Scientist: Our target is an RNA-binding S4 domain-containing protein from Actinomycetes: MFSVSRRAAIWVKREDRGMSDIHDAVPIRDESIRLGQFLKLANLIESGAEAKEVIADGLVSVNGEVEVRRGRQLRDGDVVEIGGMTARVSSQS

The starting nanobody is: DVQLVESGGGLVQPGGSLRLSCAASGFNFSSVVLGWFRQAPGKEREFIGSIIWKLGITFYAVSEKGRFTISRDNSKNTLYLQMNSLRPEDTAVYYCAARMPGRGTPFSYWGQGTLVTVSS

Folding the sequences together gives this model.
Amino acid sequence: MFSVSRRAAIWVKREDRGMSDIHDAVPIRDESIRLGQFLKLANLIESGAEAKEVIADGLVSVNGEVEVRRGRQLRDGDVVEIGGMTARVSSQS
Amino acid sequence: DVQLVESGGGLVQPGGSLRLSCAASGFNFSSVVLGWFRQAPGKEREFIGSIIWKLGITFYAVSEKGRFTISRDNSKNTLYLQMNSLRPEDTAVYYCAARMPGRGTPFSYWGQGTLVTVSS
């Protein structure tokens, strides 16, 4: 099979990110959490150094927009995406 | 030009293993995310997992539970999917896909796919 690459706009279901995605809501203790801390809490990265680098490189999105600030505050309902994986912030209940 | 060419598919018995390859070219590897998807007959395309190429950081869909391993070879610009303990329900066309950095950018570049059939 000597295929030619396809250019197809097959959208990961981004308009409904987190609604039908593979990740459950991730509970946080407080009303907000920093983006870098959330990536670790959600097991999307393993270290603060990884979090810093992936965020600075523009590889992380919050609510469909690239976020480059590691200190971005996330609140209930925010959806974080990295590498095609999503996690939604859930505060209490 | 972006090109993604999958290979390595074929017929395999249940319990067997298979390694898929995706030869990739034409984009900036320092910022690309490459992924594996599959589509079984009559089903929607399913995300398997991905790798942030620069850092080698991998992500897997929960349903794969460690049977599949994603890796890459920087010297050959090749993405791999190692599949172990294969089951008939793993029968699908497997696709390599690429995602470039940018606002709201999905996996936009797709290979032609390689068929994996798991059957006794």

How does it sit on the target?

Colleague: Mostly through CDR2. Binder I52 rests against target L59 and I82, and binder F59 against target L44, I82, G83 and M85. Binder S50 hydrogen-bonds to the target's G83 backbone, while binder K54 forms salt bridges with target E53 and D57. In CDR3, R99 pairs with target E81. All structures and effects on binding here are computed, with an interface score standing in for experiment.

Scientist: What does R99I do in CDR3?

Colleague: Predicted binding is about the same, so the starting design remains the parent, our best so far. Isoleucine gives up the salt bridge to target E81 and only grazes target G84, suggesting that the charge pair is dispensable.

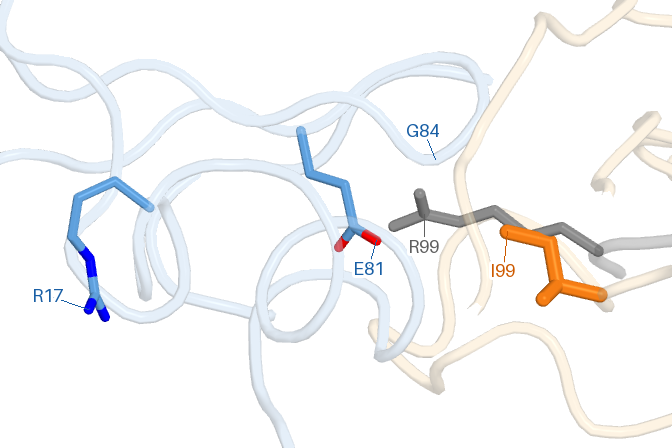
R99I near target R17, E81 and G84, with the old side chain gray, the new one orange and target residues blue. Here and below, any dashes link polar atoms that lie close in one sampled model; a bond that most other predictions lack is treated as absent in the text.

Scientist: And V32I in CDR1?

Colleague: The predicted effect is neutral. Neither side chain makes lasting contact with the target, which may be why the extra carbon matters little.

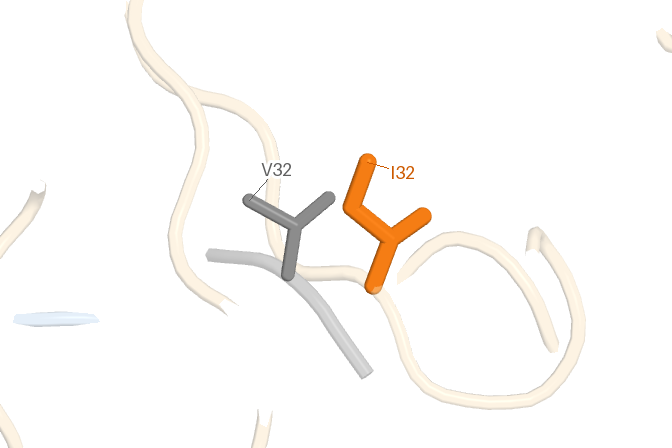
V32I, with no target residue close enough to draw.

Scientist: How about P106S with S108T in CDR3?

Colleague: Affinity is expected to stay much as it is. The binder loses proline's packing against target W11 and a faint touch on target R7. As the pose shifts, binder T105 meets target E81, perhaps compensating. Neither mutation is kept.

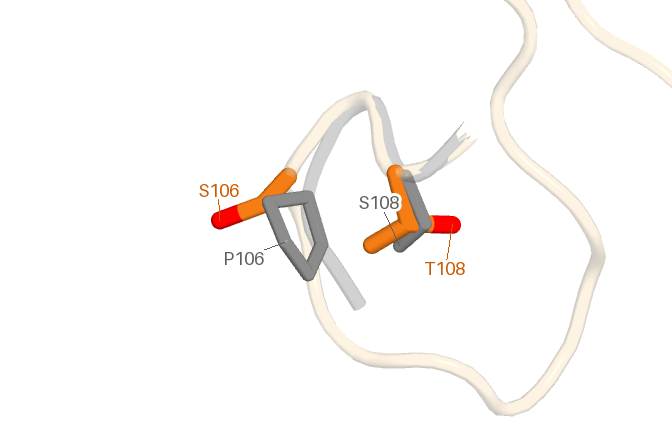
P106S and S108T, with the old binder overlaid on the new pose and no target residue near enough to draw.

Scientist: What happens with S50N and L55G in CDR2?

Colleague: They are predicted to weaken binding greatly. In the parent, S50 bonds to the target's G83 backbone and L55 leans on target E53. The variant cannot be placed reliably, so its contacts are unknown. Asparagine may fit poorly, and glycine removes a packing side chain, but their effects cannot be separated.

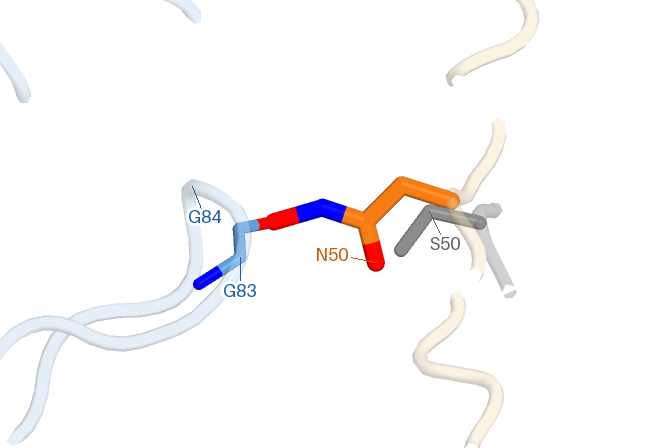
S50N beside target G83 and G84.

Scientist: Back in CDR3, what about G104P with S108G?

Colleague: The variant roughly ties with the parent by the score and is set aside. Position 104 goes from brushing target W11 and G64 to brushing only G64, and position 108 loses its slight contact with target R7. Both seem peripheral.

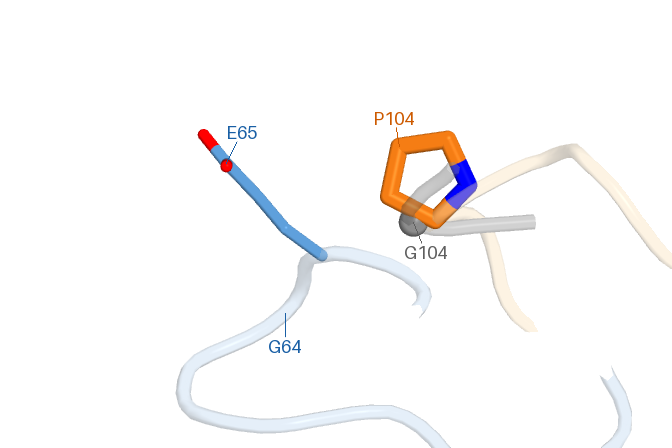
G104P near target G64 and E65, with the old binder overlaid on the new pose.

Scientist: How does V33I in CDR1 fare?

Colleague: It is expected to reduce affinity. Valine sits against target G83, and isoleucine reaches target L59 as well. The pose moves, so the extra bulk may disturb the fit even as it adds contact.

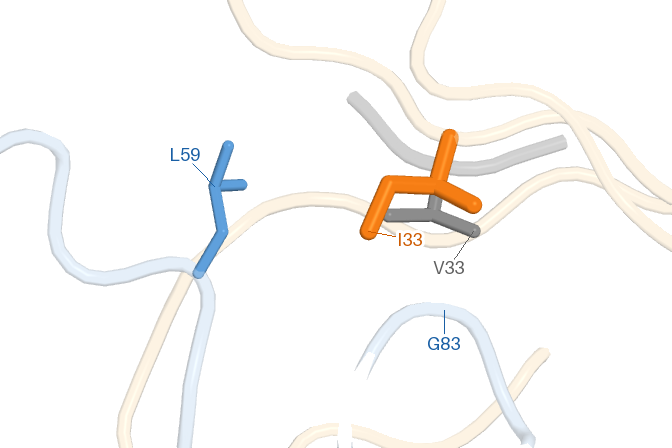
V33I beside target L59 and G83.

Scientist: And I52E in CDR2?

Colleague: The predicted effect is strongly negative, and no trustworthy pose emerges. Isoleucine lies against the target's hydrophobic L59 and I82. Burying a carboxylate there would probably strip away its water without supplying a charged partner.

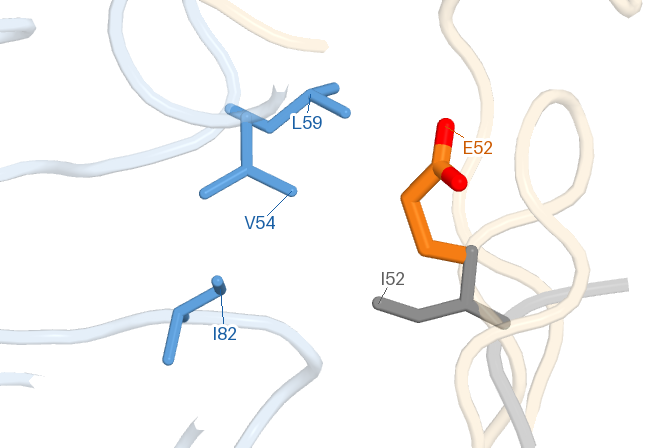
I52E with target V54, L59 and I82.

Scientist: What comes of P101G with T105P in CDR3?

Colleague: The pair is predicted to strengthen binding greatly, and this variant becomes the parent. T105 has no stable partner, whereas proline nestles against target S61, G64 and E81. Position 101 still makes only light contact, now with target D57 and L59 besides G58. In the shifted pose, binder I52 packs against target V54, binder K54 against target E53, and binder R99 hydrogen-bonds to target S61. Freeing the loop at one point and stiffening it at another may suit this surface, though neither mutation can take sole credit.

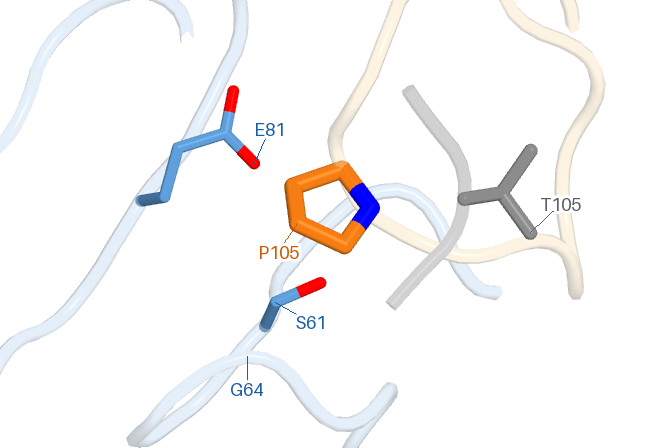
T105P with target S61, G64 and E81, with the old binder overlaid on the new pose.

Scientist: On that parent, what does V33T do in CDR1?

Colleague: It is inferior by the score. Valine here contacts target L59, while threonine contacts target G83 instead. Binder I52 trades target V54 for L59, and binder G102 loses a backbone hydrogen bond with target G58. Threonine is about valine's size, so its polarity may be the problem beside a leucine.

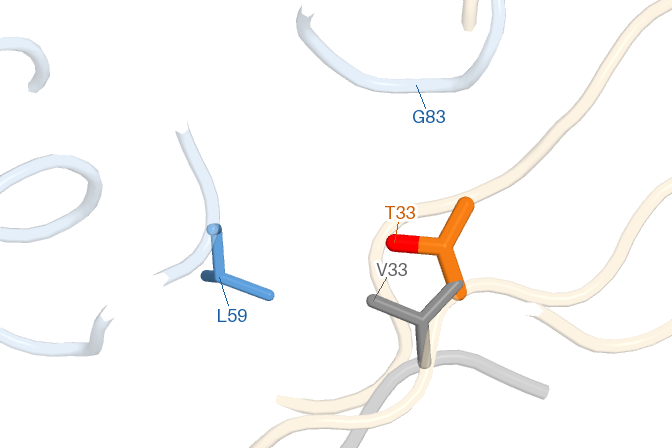
V33T beside target L59 and G83.

Scientist: And R99N together with G102Y in CDR3?

Colleague: They are expected to reduce affinity. Asparagine gives up arginine's hydrogen bonds to target S61 and the L59 backbone, its packing against L59 and its salt bridge to E81. Tyrosine only skims target V66, without glycine's backbone bond to target G58. Either loss could matter, and new packing by binder P106 and F107 against target W11 apparently falls short of compensating.

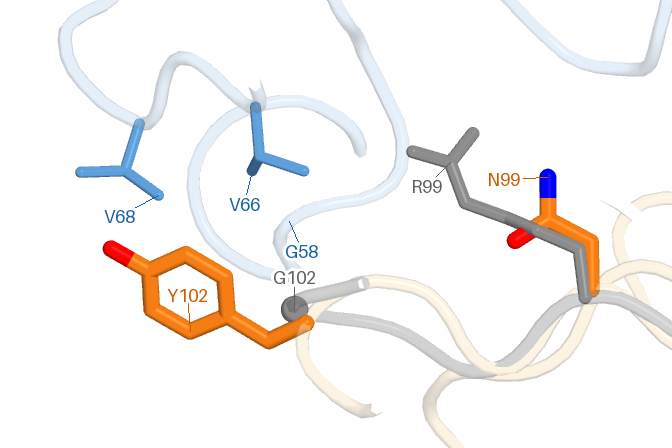
R99N and G102Y near target G58, V66 and V68, with the old binder overlaid on the new pose.

Scientist: What about S31K in CDR1 with P106T in CDR3?

Colleague: The predicted effect is positive, and both carry forward into the new parent. Serine only brushes target D57 and L59, while lysine packs against D57, bringing positive charge to an acidic patch. Position 106 loses a marginal touch on target A8. The lysine offers a plausible explanation, but no variant isolates it.

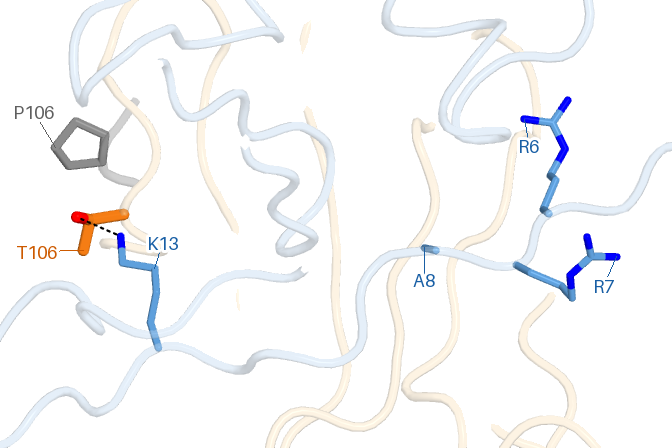
P106T near target R6, R7, A8 and K13.

Scientist: How do K54R in CDR2 and R99K in CDR3 compare with that?

Colleague: Together they are predicted to weaken binding. The salt bridges to target E53, D57 and E81 all survive, but position 54 stops packing against E53. Despite some new contacts, binder K31, F47 and I52 also lose their packing against target D57, G84 and V54, respectively. Preserving charge apparently does not preserve fit.

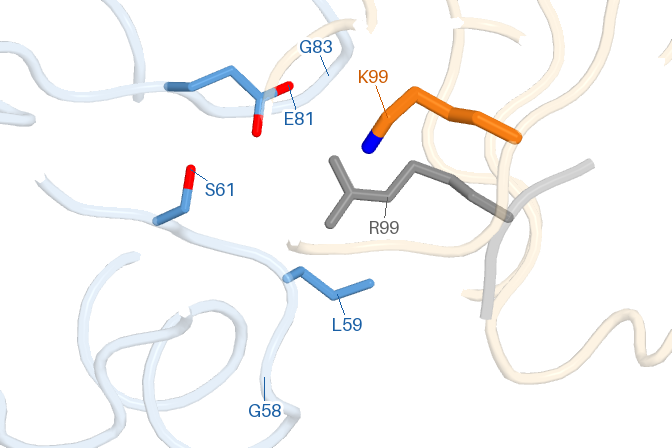
R99K among target G58, L59, S61, E81 and G83.

Scientist: Suppose K54R comes with P105T instead?

Colleague: That variant is inferior by the score. Arginine again keeps the salt bridges without packing against target E53, and threonine only grazes target S61 and E81, where proline sits snugly. Both changes may contribute.

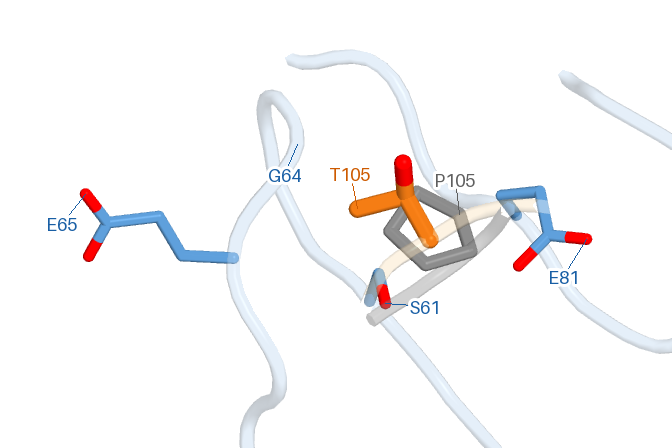
P105T near target S61, G64, E65 and E81, with the old binder overlaid on the new pose.

Scientist: What of I52M in CDR2 with R103L in CDR3?

Colleague: The predicted effect is negative. Methionine keeps isoleucine's contacts with target V54 and I82 and adds L59, while position 103 scarcely reaches target V66 either way. These contacts do not explain the decline.

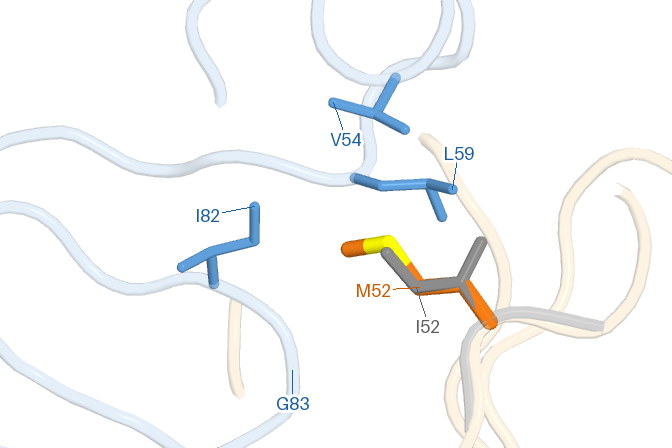
I52M among target V54, L59, I82 and G83, with the old binder overlaid on the new pose.

Scientist: What does R99I do on the current parent?

Colleague: Here it is expected to enhance affinity, and it is kept. The salt bridge to target E81 gives way to light contact with target L59 and G84, and binder V33 gains packing against target G83. The same mutation is neutral in the starting design, so its benefit seems to depend on the intervening changes, perhaps through how the binder settles.

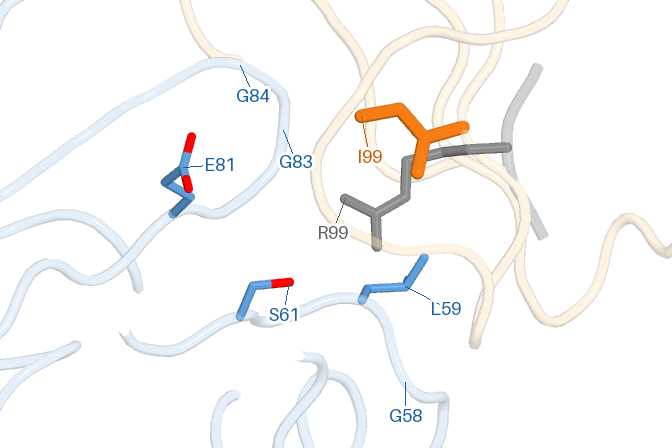
R99I among target G58, L59, S61, E81, G83 and G84.

Scientist: And V33Y in CDR1 with P105Y in CDR3?

Colleague: That variant is far inferior by the score. Y33 keeps valine's contacts with target L59 and G83, hydrogen-bonds to both backbones and reaches target I82. Y105 retains proline's partners. However, the binder's framework F47 comes off target G84 and M85, and its F107 off target G83. The bulky rings may wedge the surfaces apart, though either could be responsible.

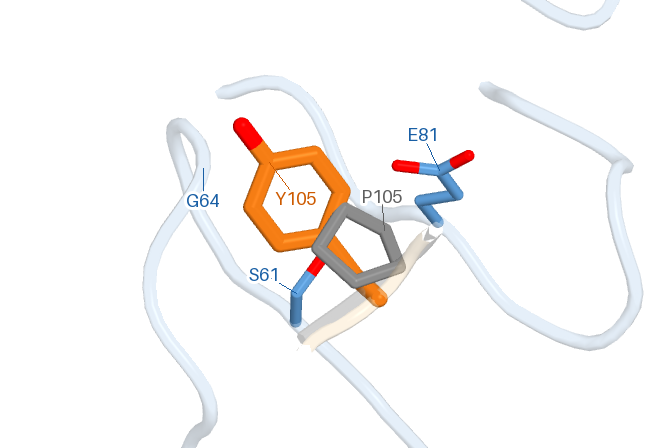
P105Y with target S61, G64 and E81, with the old binder overlaid on the new pose.

Scientist: Which design is best overall?

Colleague: The one carrying S31K, R99I, P101G, T105P and P106T. It is far superior to the start by the score, with a confidently predicted interface: DVQLVESGGGLVQPGGSLRLSCAASGFNFSKVVLGWFRQAPGKEREFIGSIIWKLGITFYAVSEKGRFTISRDNSKNTLYLQMNSLRPEDTAVYYCAAIMGGRGPTFSYWGQGTLVTVSS

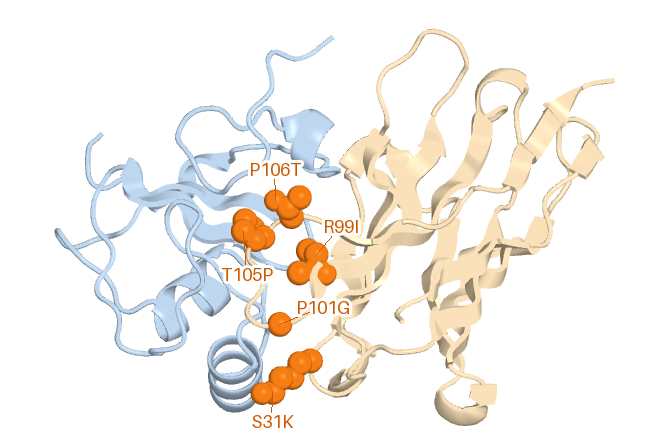
The final complex, with the target pale blue, the binder pale orange and side chains that differ from the start as orange spheres.

Scientist: So what does this target want from a binder?

Colleague: The predictions favor hydrophobic cover around target V54, L59 and I82 through M85, supplied by binder V33, F47, I52, F59 and F107. Around that core, the best design sets lysines at 31 and 54 against the target's acidic E53 and D57 patch, while binder S50 and G102 hydrogen-bond to the target backbone. In CDR3, the predictions favor glycine at 101 paired with proline at 105, which packs against target S61, G64 and E81. In that setting they prefer isoleucine to arginine at 99.

They disfavor a negative charge at binder 52 and a larger or more polar residue than valine at 33. Paired mutations also suggest caution in replacing binder S50, K54, L55, G102 or P105. Extra contacts and salt bridges appear worthwhile only when the surrounding interface still fits.